Designing a minibinder against an SCP2 domain

The site on this SCP2 domain-containing protein from an Acidimicrobiaceae bacterium posed a mixed chemical problem: covering greasy helical side chains without stranding the polar groups among them. All structures and outcomes here were computed, and none was measured.

Target: MVDFWSEEWFAAVNSSADVLPSIDGLSFSFDVEVSESANGKVRAHGQVTDGRLSAFTAGKFVPEVKGEKADVSFVGKAKRLMPIITGEQPALVAYMLGELKVEGEYQLVVDELVNRGDAVAFETFRADVASATSV

Starting binder: GLLEIAAETAEVLADLEADPGEAEEIVEAALESIEAVEAVDEERYDRALKRYRELSAKMGQKLGGSKRFFRVFARFVQKIEKERKEAVAAQ

Here is the predicted structure of the unmutated complex.
């Protein structure tokens, strides 16, 4: 088990993504902003390529073209996001309550990923991340 | 627009055989939030949208996670937040 937001934690998340199915053509960049963490505001970014997470790492999104934003932004408070990881709070419910915000090209997540994704594979992915995460 | 999405919400909930009283509460909260945006009343907006989100989350669970309801929900919250920001910026 490794600390939340550590280099080892990001590696574990990326490894856990191997269980996710291929979703042809569903590719986008994303960033994450977590506020009110033990370290204040922290950021991460990554890539979804054909429905699979990769390159998830700490830091601000770095665009290839100056001024470009990540396609999708996930935003939330640490205390609201950790229950999603542990499975205490379903992610879609957290979204509906406004505890997890999805900004930018939100349809790629709330329409495409939700409709074309595999709920069982997502639960396996979540559980693997949870088992790797020190609380 | 927002009113069309609110009307679609009512239609979707009726098609999914949601309790009519509960569906009415959801639509009323949506309409209240639209009125709050038009009035540029941030406090009224926060209350109305919070109610809309809470009622909708309960309904989504009752409907077994209906993708059809979730989609209309997502369209509404994304559009109204955009319009709220635009209304505030125009003051």

The binder began with helices 3 and 4 against the target. Below, swapped positions are the binder's, and the residues they touched are the target's. Each mutant was compared with the parent, the best design up to that point.

The first mutant changed serine 56 to glutamate and phenylalanines 70 and 73 to tyrosine. Ser56 had grazed Met96, Phe70 had packed against Leu92, Tyr95, Met96, Val110 and Val114, and Phe73 against Tyr95 and Met96. With these swaps, predicted association deteriorated sharply. No reliable pose emerged, perhaps because polar groups were pushed against a greasy surface.

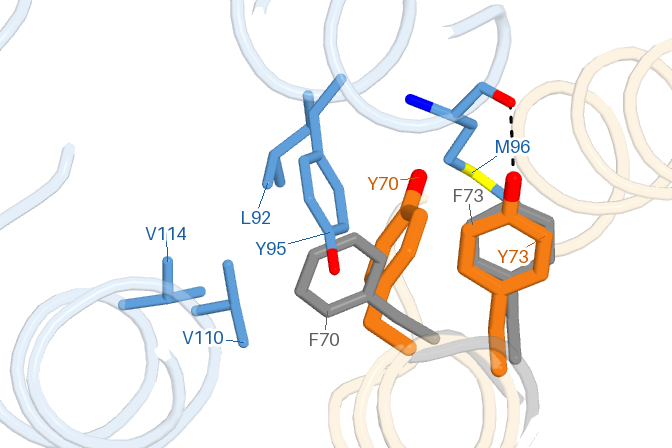
Phenylalanines 70 and 73 to tyrosine near Leu92, Tyr95 and Met96, with old side chains gray, new ones orange and target residues blue. The close-ups each come from a single predicted structure, whose polar contacts are dashed; the discussion ignores those that don't recur across predictions.

Next came arginine 53 to glutamate and arginine 75 to aspartate. Arg53 had hydrogen-bonded to the backbone of Tyr95 and Met96 and lain across Met96, Leu97 and Gly98; Arg75 had brushed Tyr106. When these swaps were applied, modelled binding weakened greatly. Glu53 only skimmed Met96, probably because a carboxylate cannot donate hydrogen bonds to backbone carbonyls.

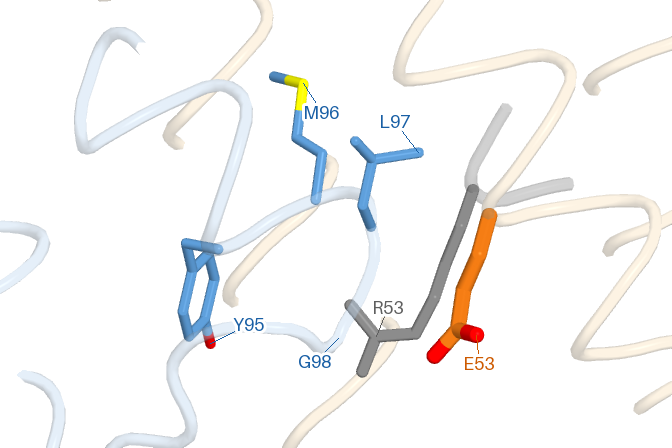
Arginine 53 to glutamate beside target residues Tyr95 through Gly98.

Phenylalanine 70 to isoleucine, in the greasy patch, accompanied glutamine 78 to isoleucine. Gln78 had hydrogen-bonded to Tyr95 and the Val102 backbone and rested on Tyr106. This mutant showed reduced predicted binding. Ile70 lost Tyr95 and Val110, while Ile78 kept only Tyr106; either loss could have mattered.

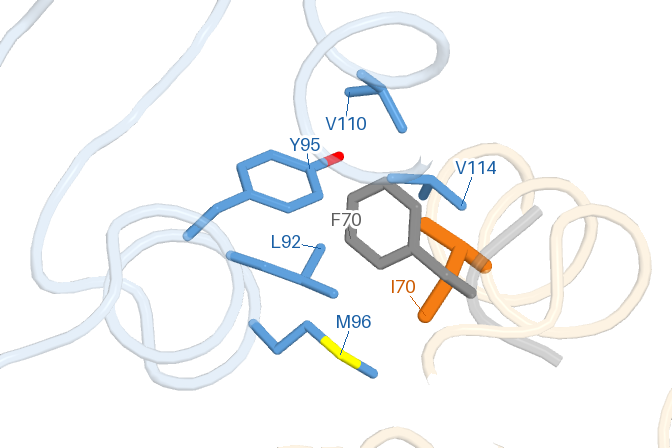
Phenylalanine 70 to isoleucine among Leu92, Tyr95, Met96, Val110 and Val114.

Serine 56 to proline came with lysine 67 to glutamate and valine 77 to tyrosine. Ser56 and Val77 had grazed Met96 and Tyr95, respectively, and Lys67 had packed on Asn115 and hydrogen-bonded to its backbone. Predicted affinity fell steeply. The complex could not be placed confidently; proline may have disrupted helix 3.

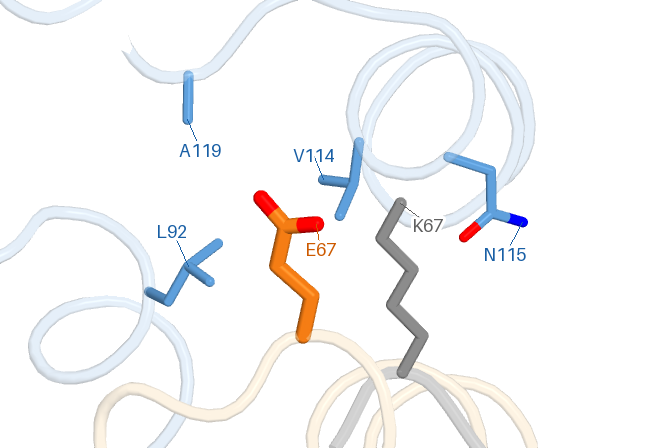
Lysine 67 to glutamate near Val114 and Asn115.

Serine 56 to glutamine and glutamine 78 to arginine altered a light Met96 contact and the bonds to Tyr95 and Val102. With both, computed association worsened greatly. No dependable pose remained to explain why.

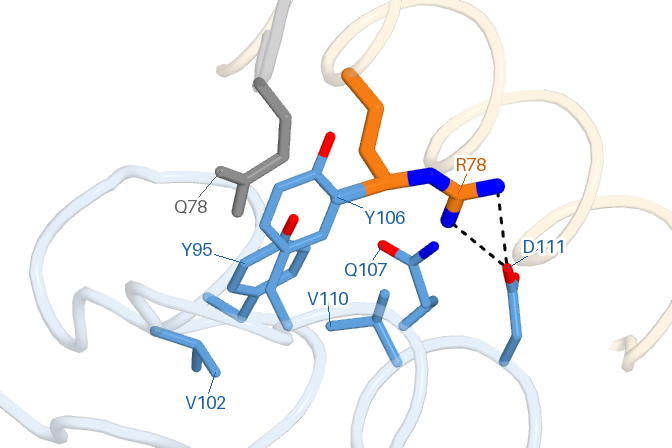
Glutamine 78 to arginine near Tyr95, Val102 and Tyr106.

Phenylalanine 69 to leucine was paired with alanine 74 to valine. Phe69 had skimmed Met96, and Ala74 had sat against Tyr95 and Val110. Once these were applied, predicted binding weakened severely. Leu69 packed on Met96 and new hydrogen bonds formed elsewhere, but Val74 lost Tyr95 and the binder's Arg53 lost its packing. The branched valine may have wedged the surfaces apart.

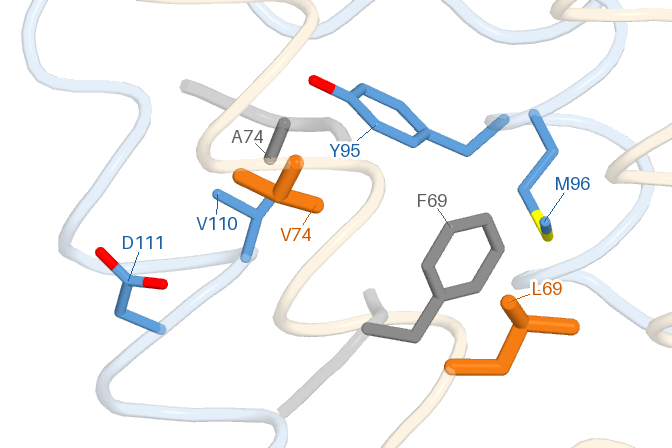
Alanine 74 to valine and phenylalanine 69 to leucine near Tyr95, Met96 and Val110.

Another mutant combined arginine 53 to asparagine, glutamate 54 to phenylalanine and lysine 67 to glutamate. Arg53 and Lys67 had bonded to target backbone, while Glu54 had brushed Leu97. It showed much poorer predicted binding. The pose was uncertain, plausibly because both long hydrogen-bond donors were gone.

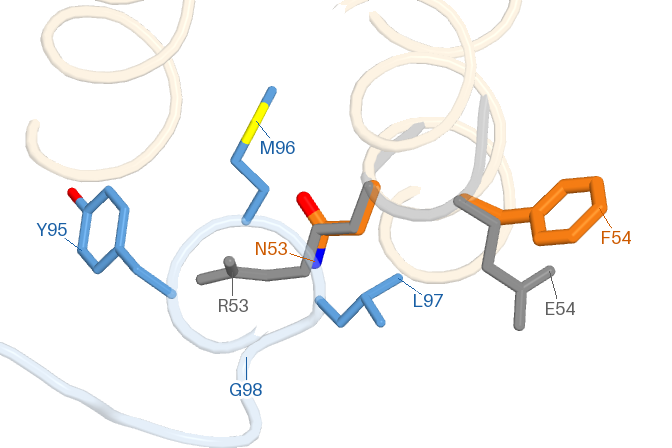
Arginine 53 to asparagine and glutamate 54 to phenylalanine, laid onto the parent's pose beside Met96 and Leu97.

Lysine 67 to serine, phenylalanine 70 to tyrosine and phenylalanine 73 to valine replaced the Asn115 contact and both rings covering Tyr95 and Met96. Expected affinity dropped sharply. There was no trustworthy pose, though an added hydroxyl and a shrunken side chain could both have spoiled the packing.

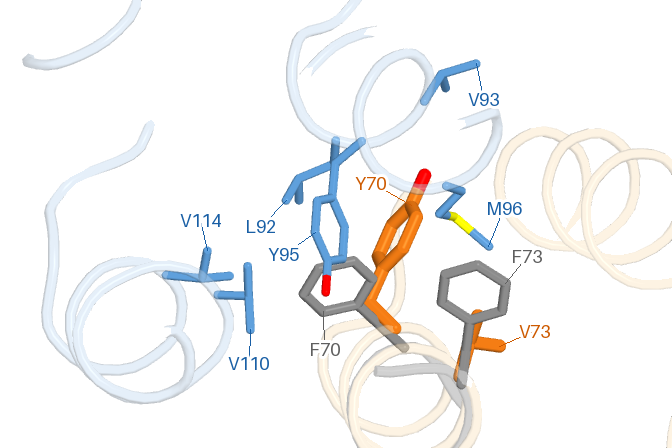
Phenylalanine 70 to tyrosine and phenylalanine 73 to valine near Leu92, Tyr95 and Met96.

Leucine 3 to glutamate and alanine 39 to serine changed residues in helices 1 and 2 that had no steady target contact. With these swaps, predicted association roughly held. Neither new residue engaged the target, which likely explained the indifference.

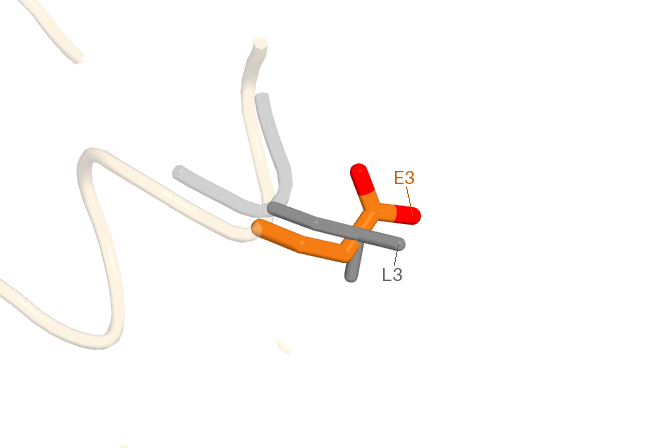
Leucine 3 to glutamate, with no target residue near enough to draw.

Arginine 53 to tryptophan, lysine 67 to histidine and phenylalanine 73 to tyrosine altered contacts with the stretch from Tyr95 to Gly98 and with Asn115. When they were applied, modelled binding weakened greatly. No convincing pose was found; rigid rings perhaps could not reproduce the backbone bonds of flexible chains.

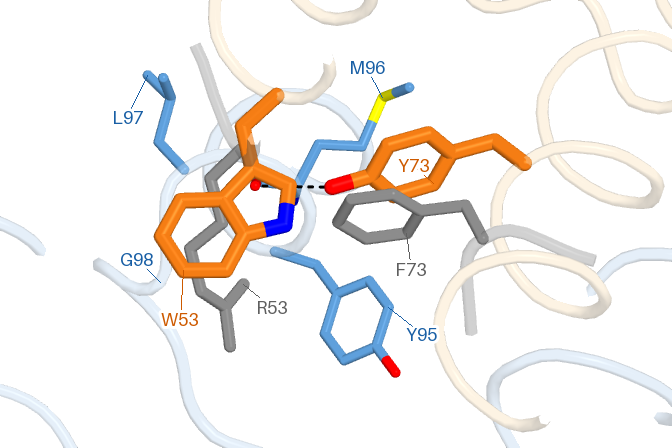
Arginine 53 to tryptophan and phenylalanine 73 to tyrosine beside Tyr95, Met96 and Leu97.

Glycine 60 to phenylalanine joined serine 66 to asparagine and alanine 74 to glycine. Only Ala74 had made steady contacts, with Tyr95 and Val110. This mutant showed improved predicted binding and became the parent. Phe60 reached from helix 3 onto Leu92, Val93 and Met96, Asn66 stayed unengaged in its loop, and Gly74 grazed Tyr95 and Tyr106. The added hydrophobic cover was a plausible cause, though no swap was tested alone.

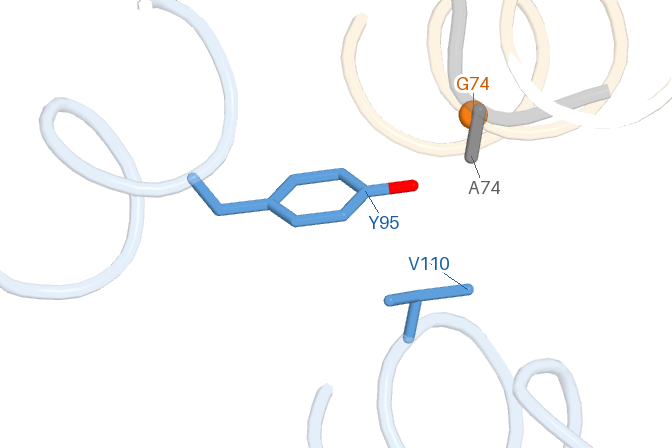
Alanine 74 to glycine beside Tyr95 and Val110.

Phenylalanine 70 to leucine and glutamine 78 to histidine revisited the greasy patch and the bonds to Tyr95 and Val102. Predicted affinity rose, and both swaps were carried forward. Leu70 gave up Val110 but, unlike isoleucine, retained Tyr95. His78 lost the Val102 bond but kept the Tyr95 bond and Tyr106 packing, and the binder's Phe69 settled onto Met96. The pair may have fitted more snugly, although the contacts did not clearly explain the gain.

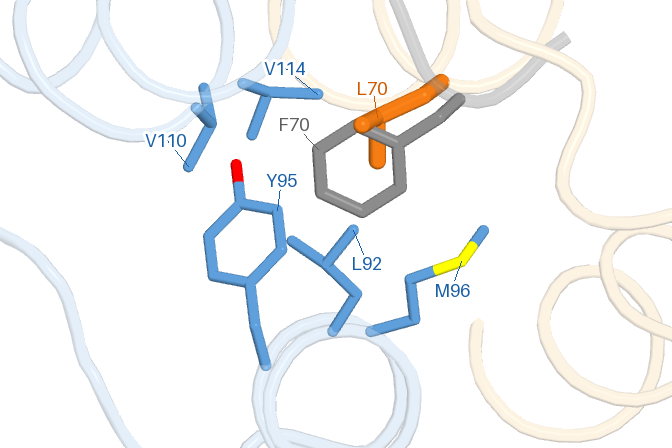
Phenylalanine 70 to leucine among Leu92, Tyr95, Met96, Val110 and Val114.

Alanine 57 to glutamate came with phenylalanine 60 to tyrosine and arginine 71 to isoleucine. Ala57 had touched Leu97, Phe60 had covered Leu92 and Met96, and Arg71 had formed a salt bridge with Asp111. With these swaps, computed association deteriorated. Tyr60 kept the same partners, but Glu57 lay against Val93, Met96 and Leu97, and Ile71 hardly reached Asp111. A charge on a greasy surface and the broken salt bridge were both plausible costs.

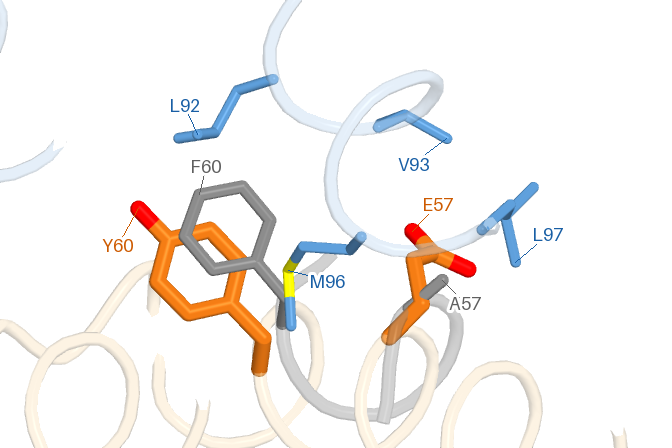
Alanine 57 to glutamate and phenylalanine 60 to tyrosine near Leu92, Val93, Met96 and Leu97.

Alanine 57 to tryptophan and histidine 78 to valine changed the residues touching Leu97 and the two target tyrosines. When both were applied, predicted binding weakened markedly. Trp57 spread onto Val93 and Met96, yet the binder's Gln61, Lys67 and Phe69 lost packing, suggesting crowding. Val78 could not hydrogen-bond to Tyr95, and a new salt bridge from binder Lys85 to target Glu103 evidently did not compensate.

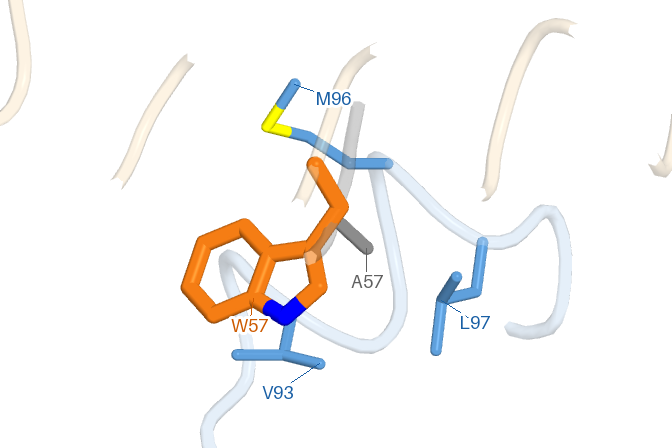
Alanine 57 to tryptophan against Val93, Met96 and Leu97.

Leucine 70 to glutamine and phenylalanine 73 to arginine replaced two residues lying over Tyr95 and Met96. This mutant showed greatly reduced predicted binding. Gln70 and Arg73 hydrogen-bonded to the backbone of Val110 and Met96, respectively, but both packed only on Met96. The new bonds probably could not repay the lost hydrophobic cover.

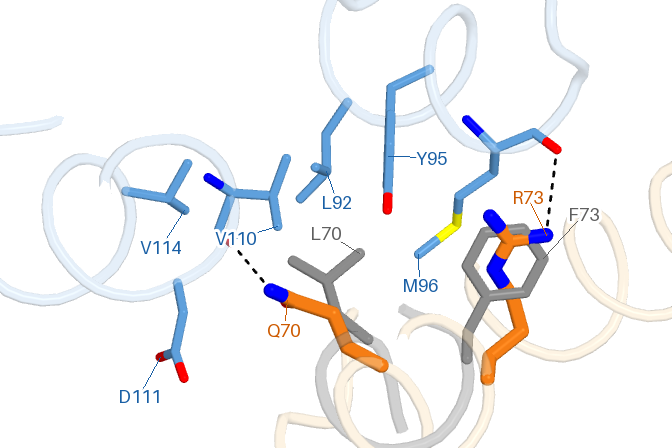
Leucine 70 to glutamine and phenylalanine 73 to arginine near Tyr95, Met96 and Val110.

Serine 56 to tryptophan, glycine 74 to methionine and histidine 78 to valine altered light contacts with Met96, Tyr95 and Tyr106, along with the Tyr95 hydrogen bond. Expected affinity fell sharply. Trp56 packed on Met96 and Met74 on Tyr106 and Val110, but the bond vanished and the binder's Leu70 left Tyr95. The extra bulk may have shifted helix 4.

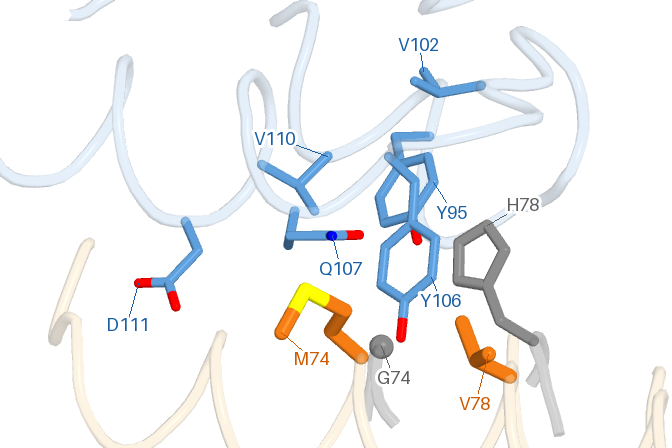
Glycine 74 to methionine and histidine 78 to valine near Tyr95, Tyr106 and Val110.

The best design carried Phe60, Asn66, Leu70, Gly74 and His78. It was predicted to bind far better than the starting design, with a confidently modelled interface.

Final binder: GLLEIAAETAEVLADLEADPGEAEEIVEAALESIEAVEAVDEERYDRALKRYRELSAKMFQKLGGNKRFLRVFGRFVHKIEKERKEAVAAQ

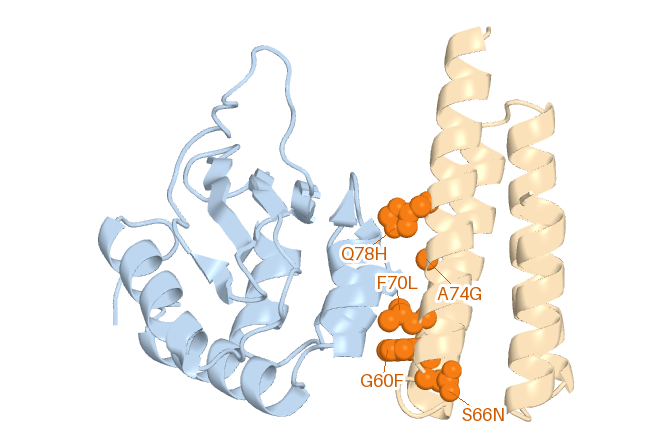
The final complex, with the target pale blue, the binder pale orange and side chains differing from the start as orange spheres.

Because swaps came in groups, each preference remained an inference. The predictions favored nonpolar cover over the target's Leu92, Tyr95 and Met96, supplied by the binder's Phe60, Leu70 and Phe73, with Phe69 alongside. Around that core they favored binder Arg53 for the Tyr95 and Met96 backbone, Arg71 for Asp111, Lys67 near Val114, and a residue such as His78 that hydrogen-bonded to Tyr95 while resting on Tyr106. Binder positions 56, 57 and 74 fared best when small. The predictions disfavored bulk at those positions, polar groups at 70 or 73, and trading the hydrogen bonds at 53 or 78 for packing alone.